# Designing a minibinder against a bacterial OsmC family protein

The target is an OsmC family protein from bacteria.

Target sequence: MPTELTIQAIHQGGMHFIAGDGDHAVSMDYPLKPGEKGAGLTPLRMLLSSLAVCGGSAVGLLLQRMHQPLTGLTVNARGLRRDEHPTVLTEISLEFVIKGAVDPAVLAKVLNQCEQQLCPVWHMLKAGTPITYCFRVVND

Starting binder: SIEIEYLYEPDGKTGNATFRIRVRRRDENGEVHEEEVEINLSPDDDLSRIRKEYTRLLLRRLLNQ

Computed backbone of the complex, before any changes:
């Protein structure tokens, strides 16, 4: 049986919103003046963050279940934003940085499974925007 | 100590991938010694065997200067 996910985004002034589900919340904003940082990530940056966390969580879980000795995991997400409206991301790239004696052959299979089956955010976004990835494994 | 770094970049359209192995050691004088290889993989290549064979080769080269 499908489940329903809901959030509420509440205006705070300017372009600032707080979005949450009652238990957890994030602040999102836009800088309105040059040099201002705003009160949170922009919506496009939050979209990249959601993708990075979804991919990273799936990779981390599978590596743990496959007994790979992971000591660090960072996902760097980059999106190319076009300059004509709507100023969408026209491509996205992900870099998975893995620390530990993790077998790159295992990680290659894990990432393929995450892209194809295990990361719903990745699966949804790739239908509309090209997403590429690479990984680095650093062990010593 | 020796640092080993693997880079893997698949091409989703062809199934090919770029795979790079880099091994690096800093000596007592602070000088960095490095060996590296880049391998273009096809879908039929055995990445596990290639990683093992080339990592061993690079480590041997690194330690022999």
């Amino acid at each position: 049986m499908p489940t329903e996910l809901t959030i509420q985004a509440i205006h705070q002034g300017g372009m600032h919103f707080i979005a949450g589900d009652g238990d957890h919340a994030v602040s999102m904003d836009y800088p309105l003046k040059p040099g201002e940082k705003g009160a949170g990530l922009t919506p496009l940056r939050m979209l990249l963050s959601s993708l990075a966390v979804c991919g990273g969580s799936a990779v981390g879980l599978l590596l743990q279940r496959m007994h790979q000795p992971l000591t660090g995991l960072t996902v760097n997400a980059r999106g190319l934003r076009r300059d004509e409206h709507p100023t969408v991301l026209t491509e996205i790239s992900l870099e998975f940085v893995i620390k530990g004696a993790v077998d790159p052959a295992v990680l290659a299979k894990v990432l393929n499974q995450c892209e194809q089956q295990l990361c719903p955010v990745w699966h949804m976004l790739k239908a509309g925007t090209p997403i590429t990835y690479c990984f680095r494994v650093v062990n010593d | 100590s020796i640092e080993i770094e693997y880079l893997y970049e698949p091409d989703g359209k062809t199934g090919n991938a770029t795979f790079r192995i880099r091994v690096r050691r800093r000596d007592e004088n602070g000088e960095v010694h490095e060996e590296e290889v880049e391998i273009n993989l096809s879908p039929d290549d055995d990445l596990s065997r290639i990683r093992k064979e080339y990592t061993r080769l690079l480590l041997r080269r690194l330690l022999n200067q």

All structures and binding outcomes here are a model's predictions, not measurements.

## Trial 1: E3R and L47K

Problem: The binder's Glu3 rests against the target's Val138 and similarly charged Asp140, while its Leu47 touches target Ala105. What happens when E3R and L47K make both positions positive?

Solution: The design scores far below the starting baseline, and the model cannot place it reliably on the target. With no contacts to inspect, either change could be responsible.

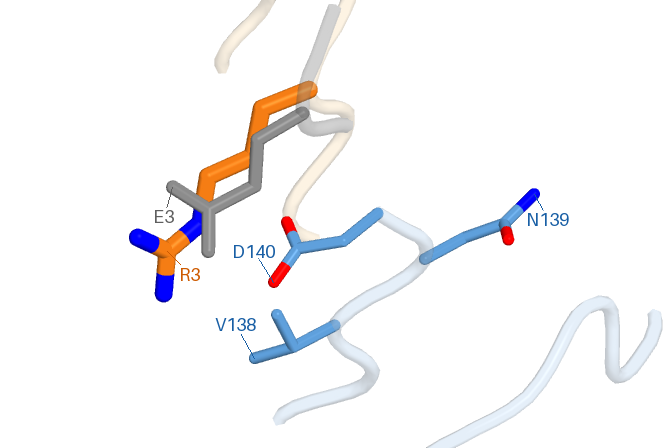
E3R, with the old side chain in gray, the new one in orange, and target Val138, Asn139 and Asp140 in blue. In every panel, a dashed line is a polar contact in that particular model; the text follows the consensus of the predictions, so the two can differ.

## Trial 2: E5H and R51Q

Problem: The binder's Glu5 and Arg51 form salt bridges with target Arg136 and Asp103, respectively. How do the largely neutral replacements E5H and R51Q fare?

Solution: They score below the baseline. His5 still touches target Val138 and Gln51 target Pro104, but both bridges disappear and binder Glu3 loses its packing. Lost charge pairing is a likely cause.

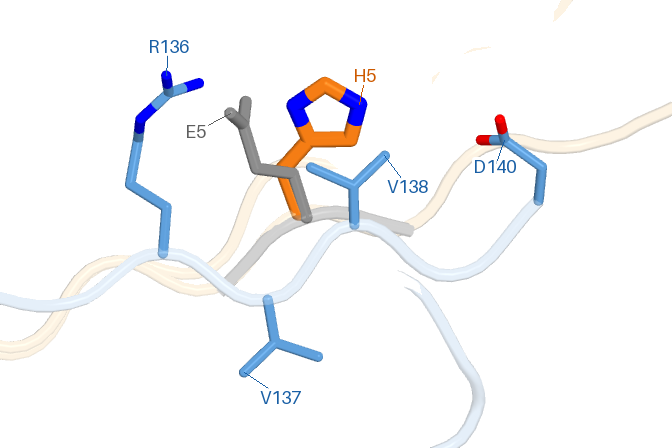
E5H beside target Arg136, Val137, Val138 and Asp140.

## Trial 3: I4Q and Y6V

Problem: Binder Ile4 and Tyr6 make backbone hydrogen bonds with target Asn139 and Val137, and the tyrosine lies against target Pro104 and Val137. What do I4Q and Y6V do?

Solution: The pair scores far below the baseline, with no dependable binding arrangement. Valine may be too short to replace the ring's packing, though I4Q could also contribute.

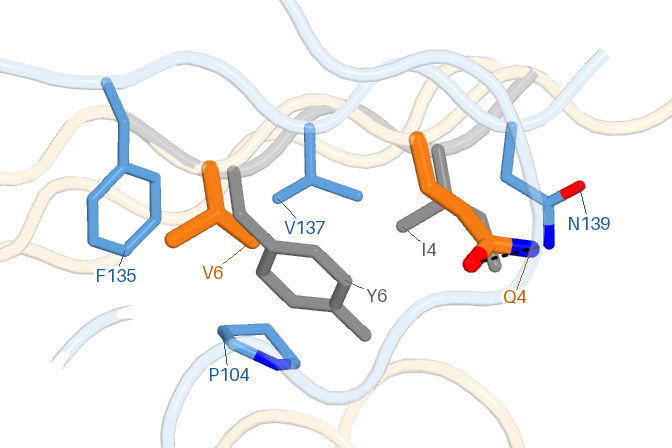
Y6V and I4Q with target Pro104, Phe135, Val137 and Asn139.

## Trial 4: I4A and R51Y

Problem: I4A trims a residue whose backbone bonds to target Asn139, and R51Y replaces the arginine contacting target Asp103 and Pro104. How does the design respond?

Solution: It scores about level with the baseline, which stays. Ala4 keeps the backbone bond, which needs no large side chain. Tyr51 hydrogen-bonds to Asp103 and covers target residues Asp103 through Ala105, perhaps offsetting the lost salt bridge.

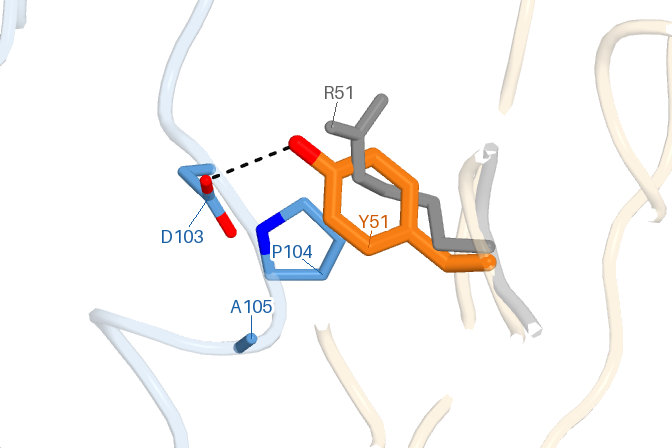
R51Y near target Asp103, Pro104 and Ala105.

## Trial 5: E3S and S48W

Problem: Binder Glu3 contacts target Val138 and Asp140, while Ser48, on the binder's helix, only grazes target Asp103 and Ala105. What comes of E3S and S48W?

Solution: The result roughly ties the baseline, and neither change is kept. Ser3 touches Asp140 but gives up Val138, and Trp48 settles against Ala105. Small gains and losses may cancel.

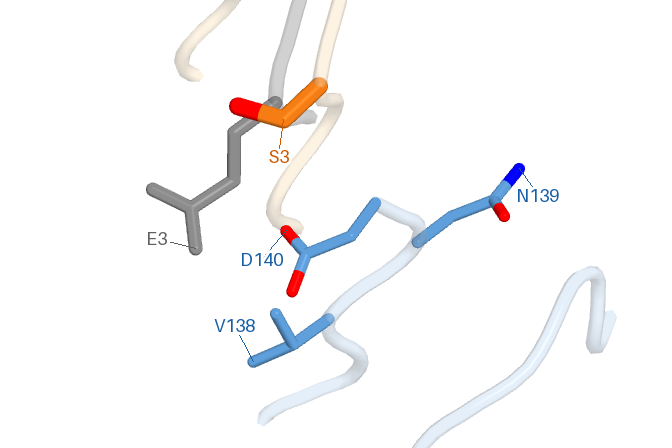
E3S alongside target Val138, Asn139 and Asp140.

## Trial 6: E5Q and Y8F

Problem: E5Q neutralizes the partner of target Arg136. Y8F removes the hydroxyl from a ring resting on target Ala108 and Phe135. What is the combined effect?

Solution: This design scores below the baseline. Phe8 preserves the tyrosine's contacts, but Gln5 loses the salt bridge and binder Leu7 shifts from target Arg136 to Cys134. The loosened hold on Arg136 seems the likelier cause.

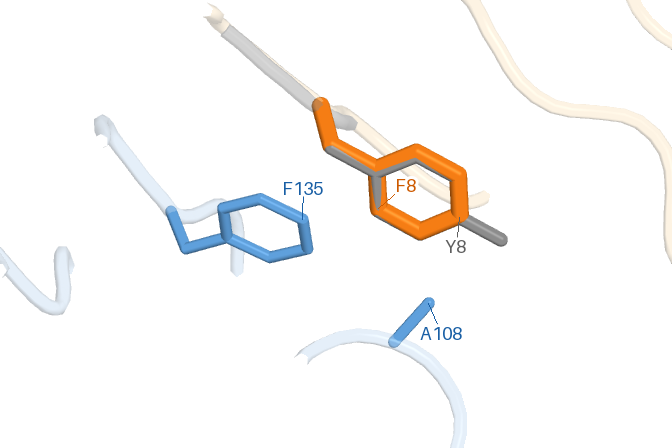
Y8F with target Ala108 and Phe135.

## Trial 7: E9V and S48A

Problem: Binder Glu9 lies against target Cys134, and binder Ser48 skims target Asp103 and Ala105. How do the nonpolar changes E9V and S48A compare?

Solution: They score above the baseline and are carried forward. Val9 still touches Cys134 and Ala48 brushes Ala105, while binder Glu5 slips off target Val138. The contacts do not explain the gain, but valine favors strands and alanine helices, so each may steady its part of the binder.

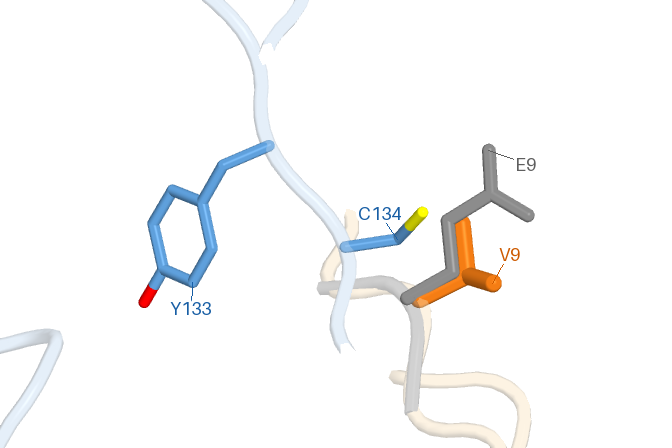
E9V next to target Tyr133 and Cys134.

## Trial 8: E3K and F19L

Problem: E3K reverses a negative charge beside target Val138 and Asp140, and F19L shrinks a second-strand residue touching target Pro104. Where does that leave the design?

Solution: It scores about even with the baseline and is set aside. Lys3 touches Asp140 without a salt bridge, and Leu19 has no lasting target contact. Either reduced repulsion balances lost packing, or neither matters much.

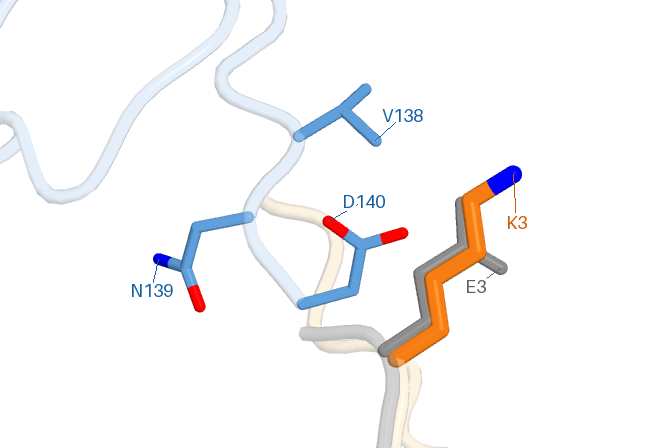
E3K near target Val138, Asn139 and Asp140.

## Trial 9: E3Q and S42K

Problem: Binder Glu3 still sits on target Val138, close to the negative Asp140, while the binder's loop residue Ser42 is off the interface. What follows from E3Q and S42K?

Solution: The pair scores above the baseline and becomes the new one. Gln3 keeps Val138 and hydrogen-bonds to Asp140, and binder Glu5 regains Val138. Trading repulsion for a hydrogen bond plausibly helps, though Lys42 could contribute without touching the target.

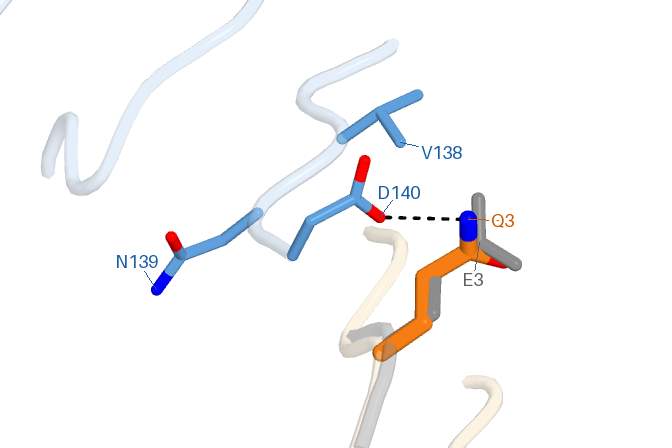
E3Q beside target Val138, Asn139 and Asp140.

## Trial 10: E38V and R51S

Problem: Glu38, in the binder's third strand, has no stable target contact. Binder Arg51 bridges to target Asp103 and leans on Pro104. What do E38V and R51S bring?

Solution: The design scores above the baseline, so both are kept. Val38 stays off the interface, and Ser51 loses the bridge and only grazes Pro104. Contacts cannot account for this; valine may stabilize its strand, and the bridge appears dispensable.

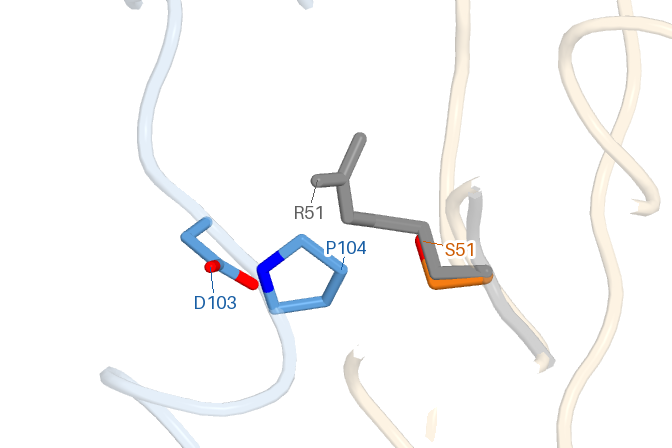
R51S with target Asp103 and Pro104.

## Trial 11: E5D and Y8W

Problem: E5D shortens the acid paired with target Arg136, while Y8W enlarges the ring on target Ala108 and Phe135. How does the resizing play out?

Solution: It scores below the baseline. Asp5 keeps the salt bridge, and Trp8 contacts target Tyr133, Cys134 and Phe135 but leaves Ala108. That departure, or a less comfortable bridge from the shorter acid, may explain the drop.

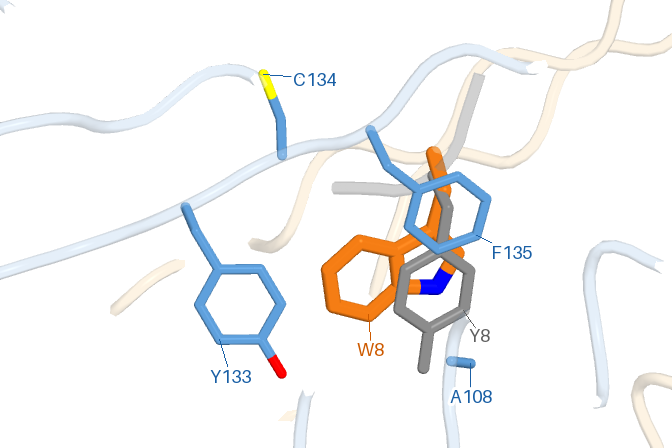
Y8W among target Ala108, Tyr133, Cys134 and Phe135.

## Trial 12: Q3F and E5I

Problem: Binder Gln3 hydrogen-bonds to target Asp140, and binder Glu5 pairs with target Arg136. What if Q3F and E5I make both hydrophobic?

Solution: The result scores far below the baseline. Phe3 lies against target Val138 and Asp140, and Ile5 against Arg136, but both polar interactions are gone. These charged target residues probably need polar partners more than extra nonpolar surface.

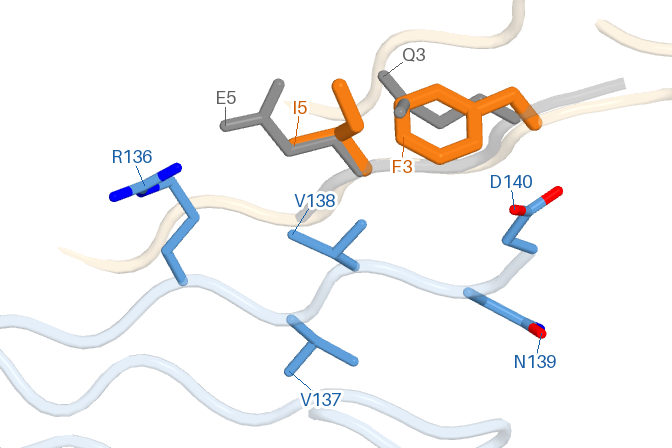
Q3F and E5I along target residues Arg136 through Asp140.

## Trial 13: Y8Q and A48V

Problem: Y8Q replaces the ring touching target Ala108 and Phe135, and A48V enlarges a residue that just reaches target Ala105. How does this exchange fare?

Solution: It scores far below the baseline. Val48 now rests on Ala105, while Gln8 keeps its backbone bond and contact with Phe135 but loses Ala108. A flexible amide is probably a poor substitute for a ring on this nonpolar patch, although A48V may share the blame.

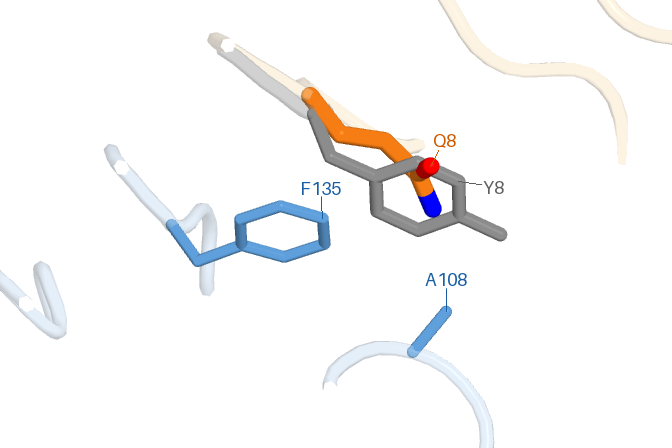
Y8Q near target Ala108 and Phe135.

## Trial 14: V9E and S51R

Problem: Binder Val9 touches target Cys134, and binder Ser51 brushes target Pro104. What happens when V9E and S51R restore the original residues?

Solution: The reversion scores below the baseline, even though Glu9 keeps Cys134 and Arg51 recovers both its Pro104 packing and its bridge to target Asp103. That bridge apparently cannot repay the cost of a poorer strand former at position 9 or a long, flexible side chain at 51.

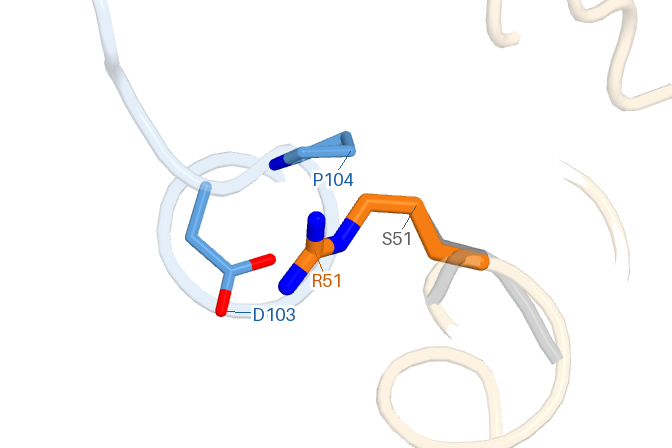
S51R beside target Asp103 and Pro104.

## Trial 15: L7V and P10E

Problem: The binder's Leu7 lies along target Arg136, and its Pro10 meets target Tyr133. What is the effect of L7V and P10E?

Solution: Together they score far below the baseline. Val7 still reaches Arg136 and binder Glu5 picks up target Val138, but Glu10 hardly meets Tyr133 and binder Tyr8 loses target Ala108. Proline often sits well against aromatic rings, so removing it may unseat this end of the strand.

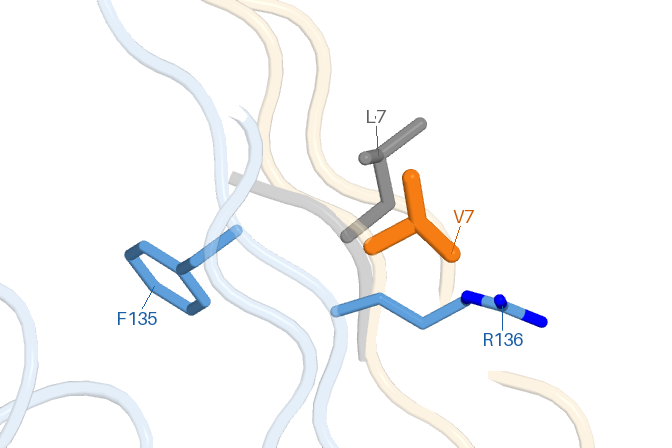
L7V with target Phe135 and Arg136.

## Trial 16: E5Q and Y6M

Problem: E5Q removes the charge facing target Arg136, and Y6M puts a flexible chain where a ring meets target Pro104 and Val137. How do they compare with the baseline?

Solution: They score below it. Gln5 touches target Val138 but forms no bridge. Met6 keeps Pro104 and the backbone bond to Val137, yet no longer packs against that valine. Either loss could matter.

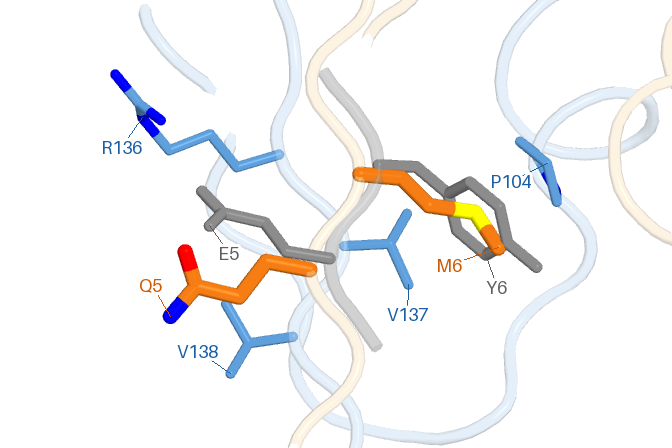
Y6M and E5Q near target Pro104, Arg136, Val137 and Val138.

## Trial 17: V38E and S51F

Problem: Binder Val38 is off the interface, and binder Ser51 only skims target Pro104. What do V38E and S51F produce?

Solution: The design scores far below the baseline. Glu38 makes no lasting target contact, while Phe51 covers target Pro104 and Ala105, and binder Leu47 loses Ala105. The ring may displace the helix, but the similar tyrosine was tolerated in trial 4, so losing Val38 may matter as much or more.

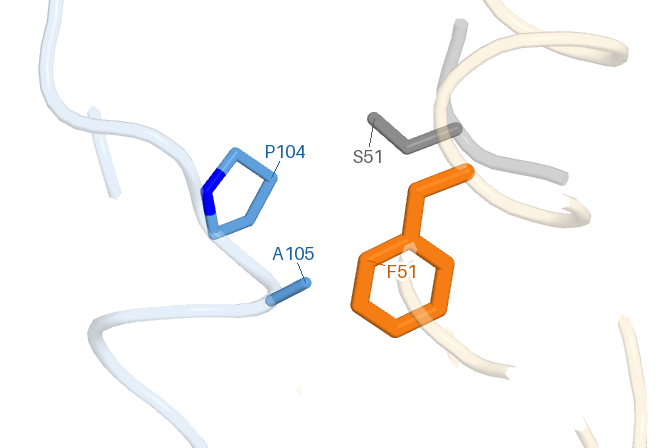
S51F next to target Pro104 and Ala105.

## Trial 18: E36V and D44E

Problem: Neither Glu36, in the binder's third strand, nor Asp44, in a binder loop, consistently touches the target. What do E36V and D44E do?

Solution: They score on a par with the baseline, which stands. Neither new residue engages the target, and adding valine to a strand is evidently no guarantee of a gain.

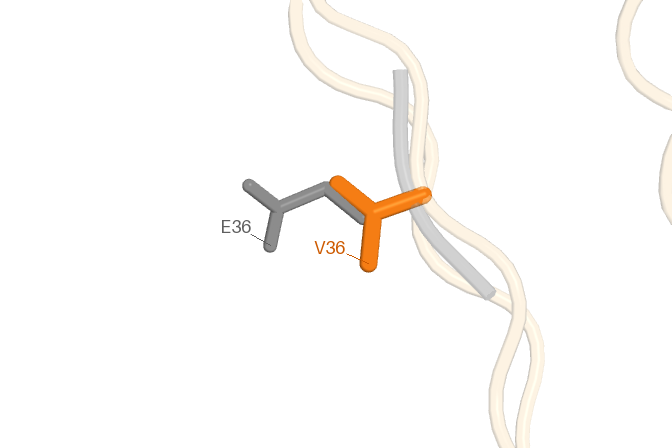
E36V, with no target residue close enough to show.

## What the predictions favor

The best design comes from trial 10 and scores far above the start, with a confidently predicted interface. It carries E3Q, E9V, E38V, S42K, S48A and R51S.

Final binder: SIQIEYLYVPDGKTGNATFRIRVRRRDENGEVHEEEVVINLKPDDDLARISKEYTRLLLRRLLNQ

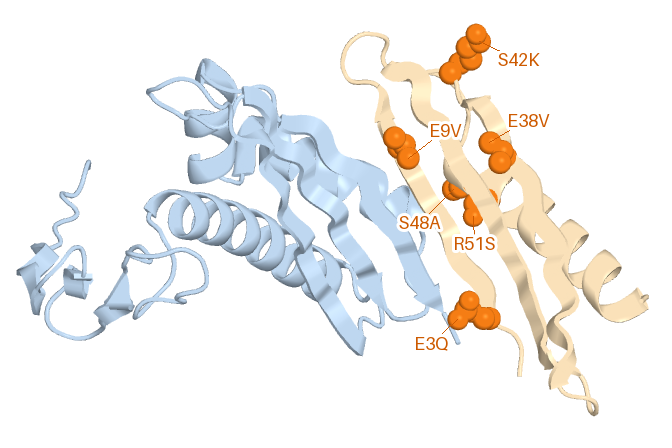
The final complex, with the target in pale blue, the binder in pale orange and the side chains that differ from the start as orange spheres.

Because the changes came in pairs, preferences at single positions are inferences. The predictions favor a binder strand laid along the target's last strand, with backbone hydrogen bonds from binder positions 4, 6 and 8 to target Asn139, Val137 and Phe135. Tyrosine suits position 6, against target Pro104 and Val137, and position 8, where it spans target Ala108 and Phe135. Binder Leu7, Pro10 and Leu47 add packing against target Arg136, Tyr133 and Ala105, respectively.

For the target's charged residues, the favored partners are a neutral hydrogen-bonding glutamine at position 3, facing Asp140, and glutamate at position 5, facing Arg136. Every design that replaces Glu5 scores below its baseline. The predictions also favor valine at binder strand positions 9 and 38, together with small residues at helix positions 48 and 51, and they do not require a salt bridge to target Asp103.

They argue against making binder positions 3 and 5 both hydrophobic, removing the rings at 6, 8 or 10, and gaining new contacts at the expense of Tyr8's hold on target Ala108 or Leu47's on target Ala105.